# Designing a nanobody against phenol hydroxylase

A tyrosine on a β-strand, with aspartates nearby, marks this site on phenol hydroxylase from Hyphomicrobiales. Loops and helices complete the surface facing the nanobody.

The target, possibly a single domain of the protein: MHHANYPHQFDKEQPSHAFSIPREGELAKLFQQAFPEGYFDETHKEWRIDWDHTQFPDQGQRIEAFATAHDLEVLHRY

The starting nanobody: QVQLQESGGGLVQAGGSLRLSCAASGSLSSLNAMGWYRQAPGKQREFVAISNSVNSNYAGSVKGRFTISRDNAKNTVYLQMNSLEPEDTAVYYCNVRLGGDRYWGQGTQVTVSA

Predicted structure:
Amino acid sequence: MHHANYPHQFDKEQPSHAFSIPREGELAKLFQQAFPEGYFDETHKEWRIDWDHTQFPDQGQRIEAFATAHDLEVLHRY
Amino acid sequence: QVQLQESGGGLVQAGGSLRLSCAASGSLSSLNAMGWYRQAPGKQREFVAISNSVNSNYAGSVKGRFTISRDNAKNTVYLQMNSLEPEDTAVYYCNVRLGGDRYWGQGTQVTVSA
């Protein structure tokens, strides 16, 4: 169980992209369909995707397509 | 605090199947994605599969052979591994995301003999 409480690889040190979408609703479901690797940030009330082109090489294309399809601004976070 | 309990690893012949499980417990109100990574000796830990409550994604090398699923009532993620190959030999780690924080299990060994 030691590794379950070891948060040293968390997103605050990595760039992330975000969309200002509520936690619930149709757009949140669509986000979750497009980004299984994404998550809701309870502090900032937004959906986030940690940038990781090595593990998810199509991530940038999915972010751009989602933003365009739903007329959303891509927010950049550190 | 969160605890992860992995199970299901073992030795299997090529072409065989295994099912891994990972149960999460503790403070889970902000549980997001659950997934699996693996690490073979001398290699970097690599992504295998991830699931949120809506969809799933897979590494290219396992797509079509491995299936991730969740039992949300039990906060448990499964990895059904079919058509196993010797190259799948690794320690498999459960990973969960609680809010923005990631947590890792201790790993379970999967060994695929030729």

All structures and binding changes here come from computation, with nothing measured in the lab. Residues are numbered sequentially along each chain, without an antibody numbering scheme.

At the start, the binder's R97 in CDR3 lies against target Y39 and forms a salt bridge with target D50. N32 in CDR1 also touches that tyrosine. In CDR2, I50 and N57 meet the target loop around P36, while N52, V54 and N55 engage the target helix at Q32 and Q33. Framework F47 rests on target Q55 and F56.

Every mutation is in the binder. Each variant is made from and compared with the template, the best design so far.

## L31S and G99D

What do a serine in CDR1 and an aspartate in CDR3 do together? The variant ranks about the same, and neither is kept. S31 hydrogen-bonds to target R23, where leucine had no lasting contact. G99 only grazed target Y39 and F40, whereas D99 meets target E42. The binder shifts, its R102 pairing with target D11 and D50 as its N32 leaves target Y39, so gains and losses may cancel.

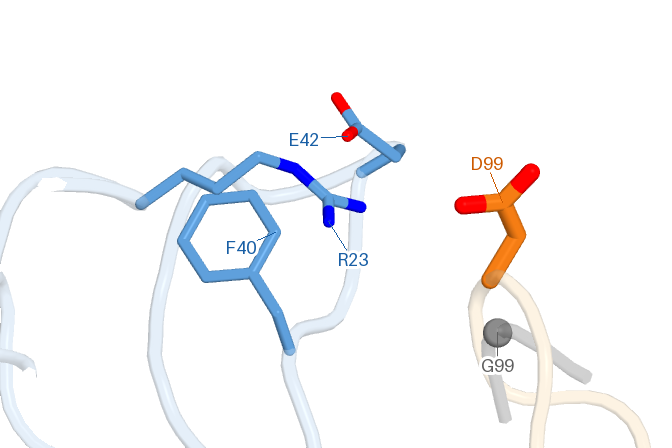
G99D near target R23, F40 and E42, with the old residue gray, the new one orange and the target blue. These views use one predicted model apiece and draw its polar contacts as dashes; a bond that most other predictions lack is treated as absent in the text.

## I50V and G100R

How does a shorter CDR2 side chain fare alongside a new CDR3 arginine? This variant is predicted to bind better and becomes the template. V50 keeps isoleucine's contacts with target P36 and E37. Where glycine brushed target Y39, R100 lies against Y39 and D41 and forms salt bridges with target E13 and D41, despite the target's positive R48 nearby. Binder N52 moves its packing from target Q32 to P36, and binder N32 leaves target Y39. The charge pairing is a plausible cause, but the mutations are not tested separately.

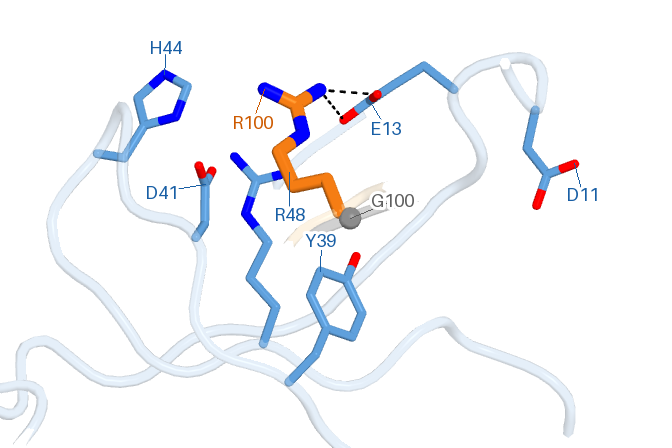
G100R among target E13, Y39, D41 and R48.

## R97Y

Can an aromatic ring stand in for this CDR3 arginine? The variant ranks far worse, so R97 stays. Arginine lay against target Y39 and paired with target D50, while the tyrosine variant cannot be placed reliably. Losing the charge may be responsible.

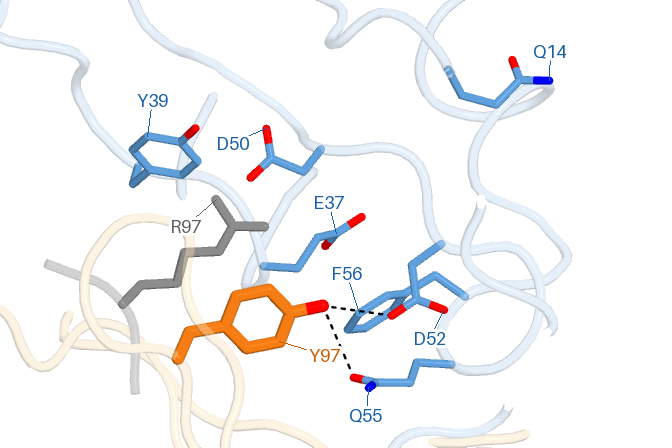
R97Y with target Y39, D50 and their neighbours.

## L31D

What happens when CDR1 trades leucine for an acid? Predicted binding improves, and D31 joins the template. Leucine had no consistent partner, but aspartate forms a salt bridge with R23 on a target loop. The binder repositions and its R100 loses the bridges to target E13 and D41, a cost the new pairing appears to outweigh.

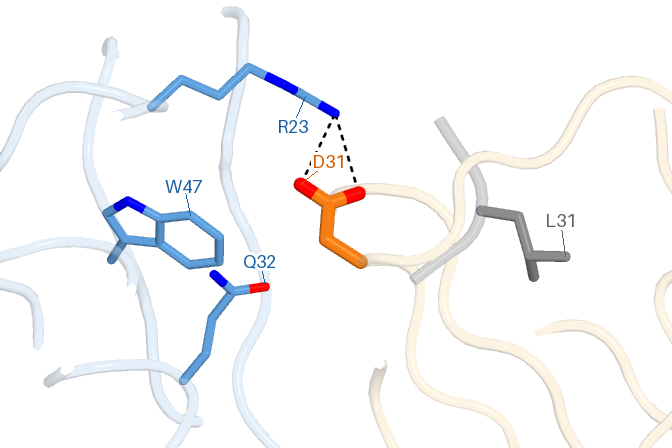
L31D near target R23, Q32 and W47, with the old binder laid onto the new pose.

## A33G and R97Y

What if the CDR3 tyrosine comes with a glycine in CDR1? The pair ranks far worse and is dropped. A33 lightly touched target P36 and G38, and R97 held target Y39 and D50, but now no dependable pose emerges. R97Y did similar damage alone, so the effect of A33G is unknown.

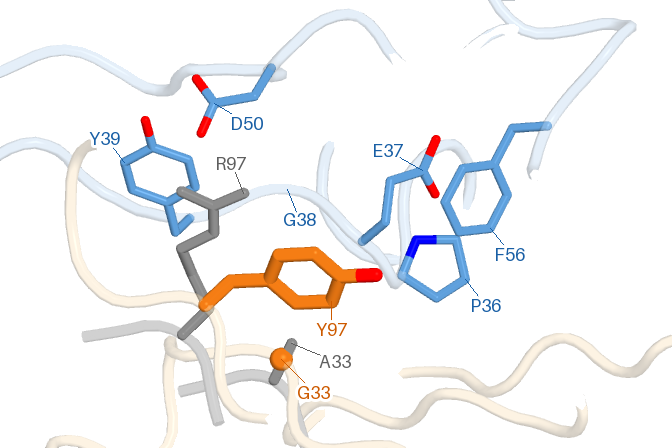
R97Y and A33G near target P36, G38, Y39 and D50.

## D31M

Does methionine suit this CDR1 position? It is predicted to bind worse, and the template keeps D31. The salt bridge to target R23 disappears and methionine, like leucine, finds no regular contact. This supports charge pairing as the source of aspartate's advantage.

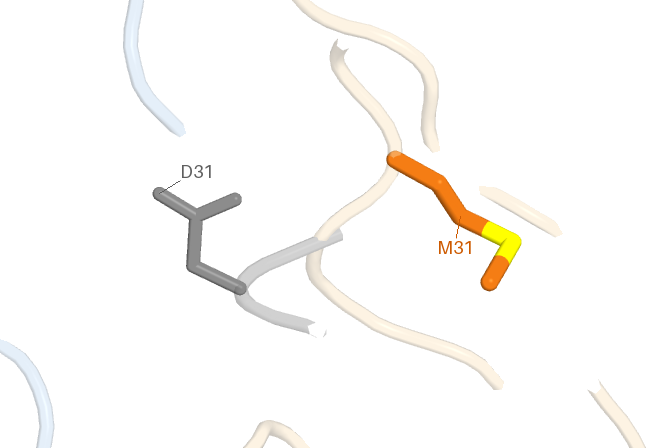
D31M with the old binder laid onto the new pose and no target residue close enough to draw.

## N57K

What does a lysine in CDR2 do? The variant ranks better and is carried forward. Asparagine touched target P36. In a shifted pose, lysine keeps that contact, reaches target F56 and R62, and forms a salt bridge with target D58. Its length and charge seem to compensate for any repulsion from R62.

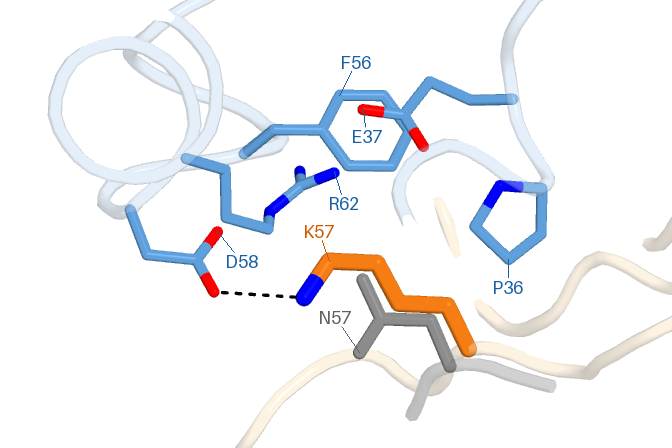
N57K among target P36, F56, D58 and R62.

## V50A and R100L

How do alanine in CDR2 and leucine in CDR3 combine? Predicted binding is far worse, and both are discarded. V50 covered target P36 and E37, and R100 lay on target Y39 and D41. The variant has no trustworthy pose, and either mutation or both could be the cause.

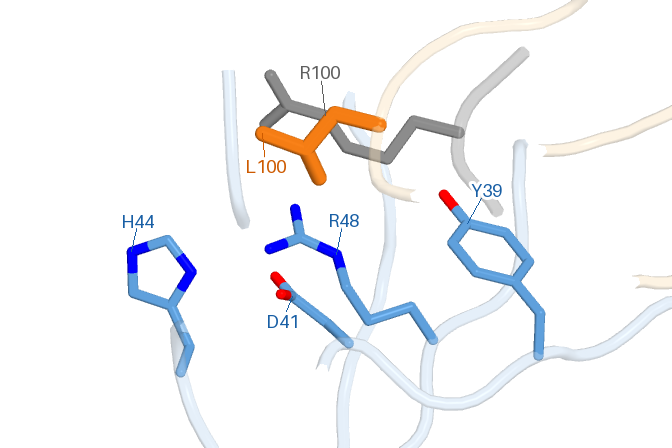
R100L near target Y39, D41, H44 and R48.

## D101S

Does removing a negative charge from CDR3 matter? The ranking is essentially unchanged, and D101 stays. Neither side chain holds a contact with the target. Binder W104 gains one with target F10, to no evident benefit.

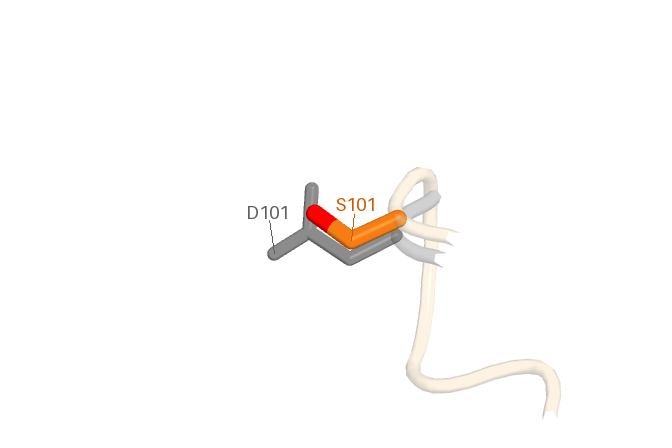
D101S, with no target residue near enough to show.

## G99V

What follows from giving this CDR3 glycine a branched side chain? The variant ranks far worse and is set aside. Glycine skimmed target Y39 and F40. Valine presses on target Y39 and D41, and binder R100 loses its hold on both. New links from binder R97 to target Y39 and binder R102 to target D50 do not make up for it. Valine probably displaces R100, which would fit the tolerance of G99D, alongside L31S, before that arginine was present.

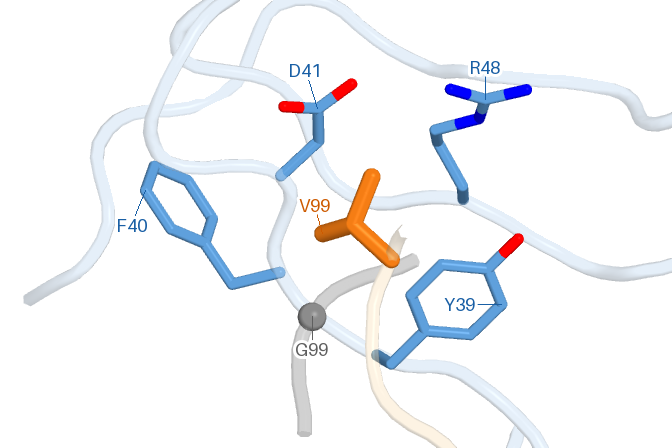
G99V beside target Y39, F40, D41 and R48.

## V50S

Can a small polar residue replace valine in CDR2? It is predicted to bind far worse, so V50 remains. Valine sat against target P36 and E37, whereas serine leaves the binder's placement uncertain. Since isoleucine also made these contacts, the loop seems to need nonpolar bulk opposite it.

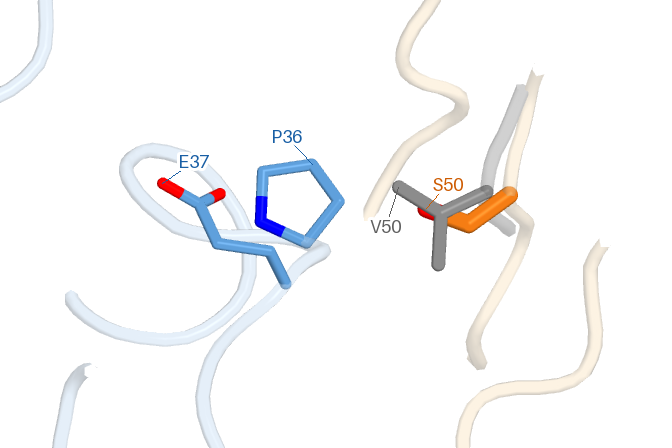
V50S near target P36 and E37, with the variant laid onto the earlier design's pose.

## Y103I

What does isoleucine do at the end of CDR3? The variant ranks about level with the template and is not adopted. Tyrosine's faint contact with target Y6 goes. The pose moves and framework R45 and W104 meet target F10, without a net gain.

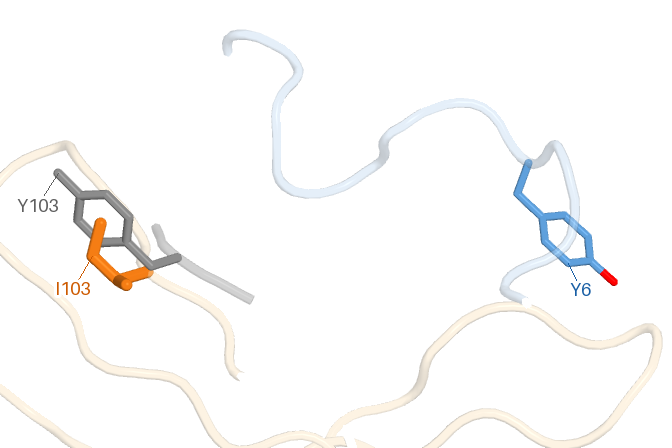
Y103I beside target Y6.

## Y103H

How does histidine fare in the same place? Predicted binding is similar, and Y103 stays. Histidine makes no persistent contact, suggesting that tyrosine's brush with target Y6 contributes little.

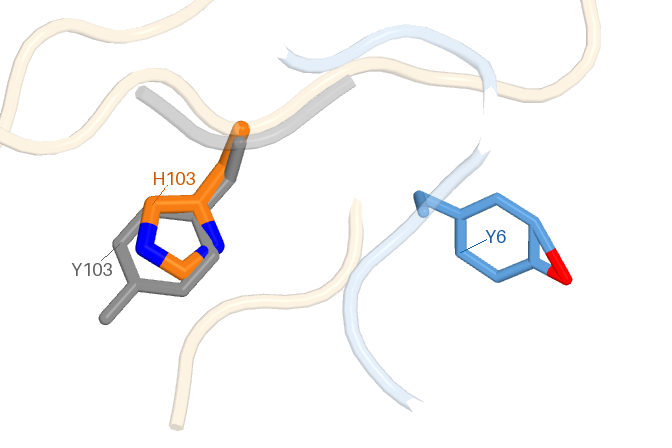
Y103H beside target Y6.

## R102I

What if this CDR3 arginine becomes hydrophobic? The variant ranks much the same, leaving the template as it is. Although the pose shifts, neither residue engages the target consistently here, so there is apparently little to lose.

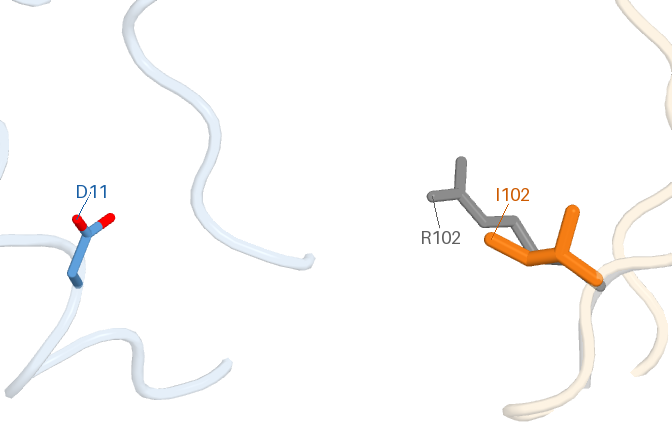
R102I near target D11.

## R97V

Can a compact valine serve at position 97 of CDR3? It ranks far worse, and arginine is retained. Valine still touches target Y39 but cannot form the salt bridge to target D50. The binder shifts, its R102 takes over that aspartate, and its R100 slips off target D41. Together with R97Y, this suggests that the charge needs to come from position 97.

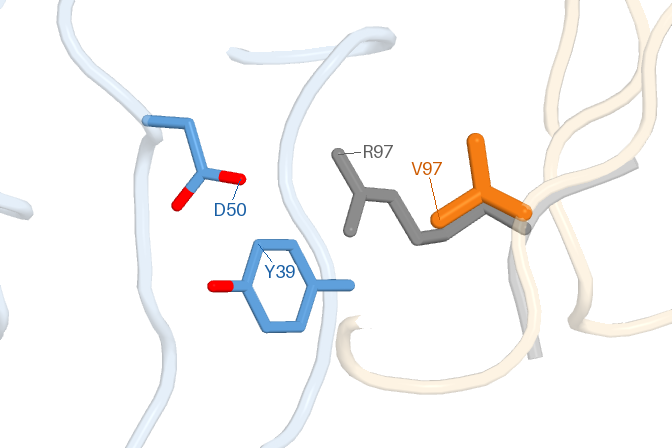
R97V with target Y39 and D50.

## N52Y

How does CDR2 respond to a large aromatic residue? The variant is predicted to bind far worse and is not kept. Asparagine hydrogen-bonded to the backbone of target Q32 and rested on target P36. Tyrosine yields no reliable pose, perhaps because its ring is too bulky to preserve that arrangement.

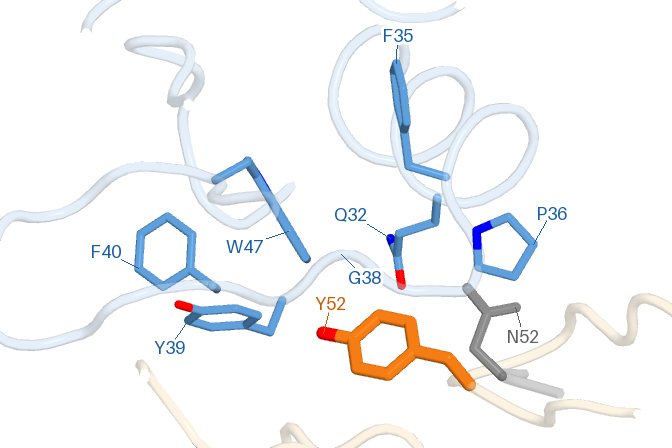
N52Y among target Q32, F35, P36 and F40.

## L98D

What comes of swapping a CDR3 leucine for aspartate? The variant ranks better and becomes the template. Neither residue has a stable target contact, so direct interactions do not explain the result. The effect may be indirect, since in CDR1, S29 gains a hydrogen bond to target R23 and D31 settles against target W47.

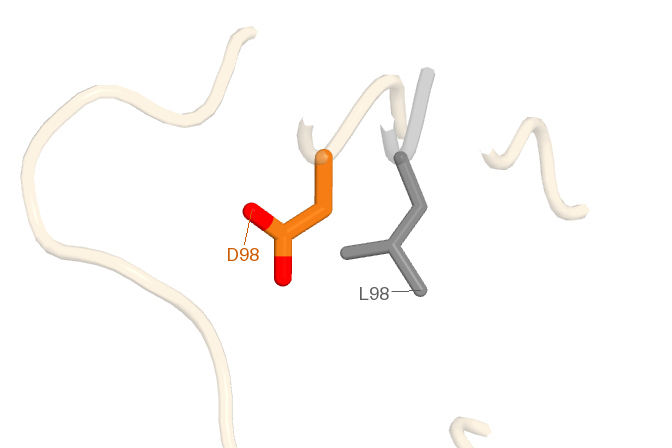
L98D, with no target residue within drawing range.

## The design with L31D, I50V, N57K, L98D and G100R

The best design overall carries these mutations and is predicted to bind far better than the start, with a confidently modelled interface.

Its sequence: QVQLQESGGGLVQAGGSLRLSCAASGSLSSDNAMGWYRQAPGKQREFVAVSNSVNSKYAGSVKGRFTISRDNAKNTVYLQMNSLEPEDTAVYYCNVRDGRDRYWGQGTQVTVSA

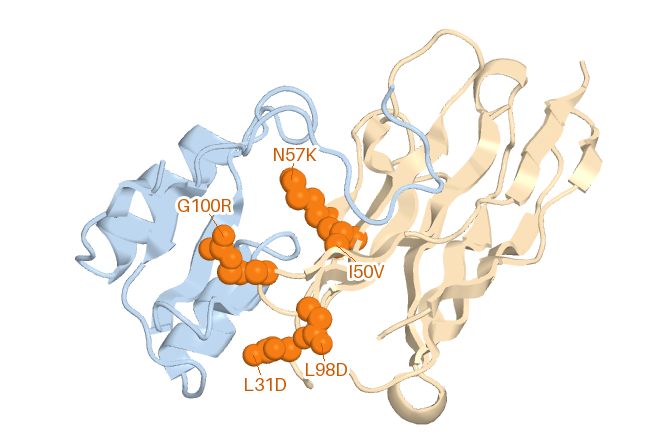
The final complex, with the target pale blue, the binder pale orange and the mutated side chains as orange spheres.

## What this target wants from a binder

The predictions favor well-placed charges around a snug CDR2. The binder needs arginine at 97 to lie on target Y39 and pair with target D50. Aspartate at 31 suits target R23, and lysine at 57 reaches target D58. Arginine at 100 pairs with target D41 in the final model, though its benefit is not separated from I50V. Aspartate at 98 is favored without any steady contact.

In CDR2, the models prefer a branched hydrophobic residue at 50 against target P36 and E37, and asparagine at 52 against the backbone of target Q32. With R100 present, binder position 99 is best left as glycine.

The predictions argue against uncharged replacements at 97, serine at 50, a bulky ring at 52, valine at 99 and hydrophobic residues at 31. The mutations tried at binder positions 101 to 103 make little difference, even when they bring new contacts elsewhere.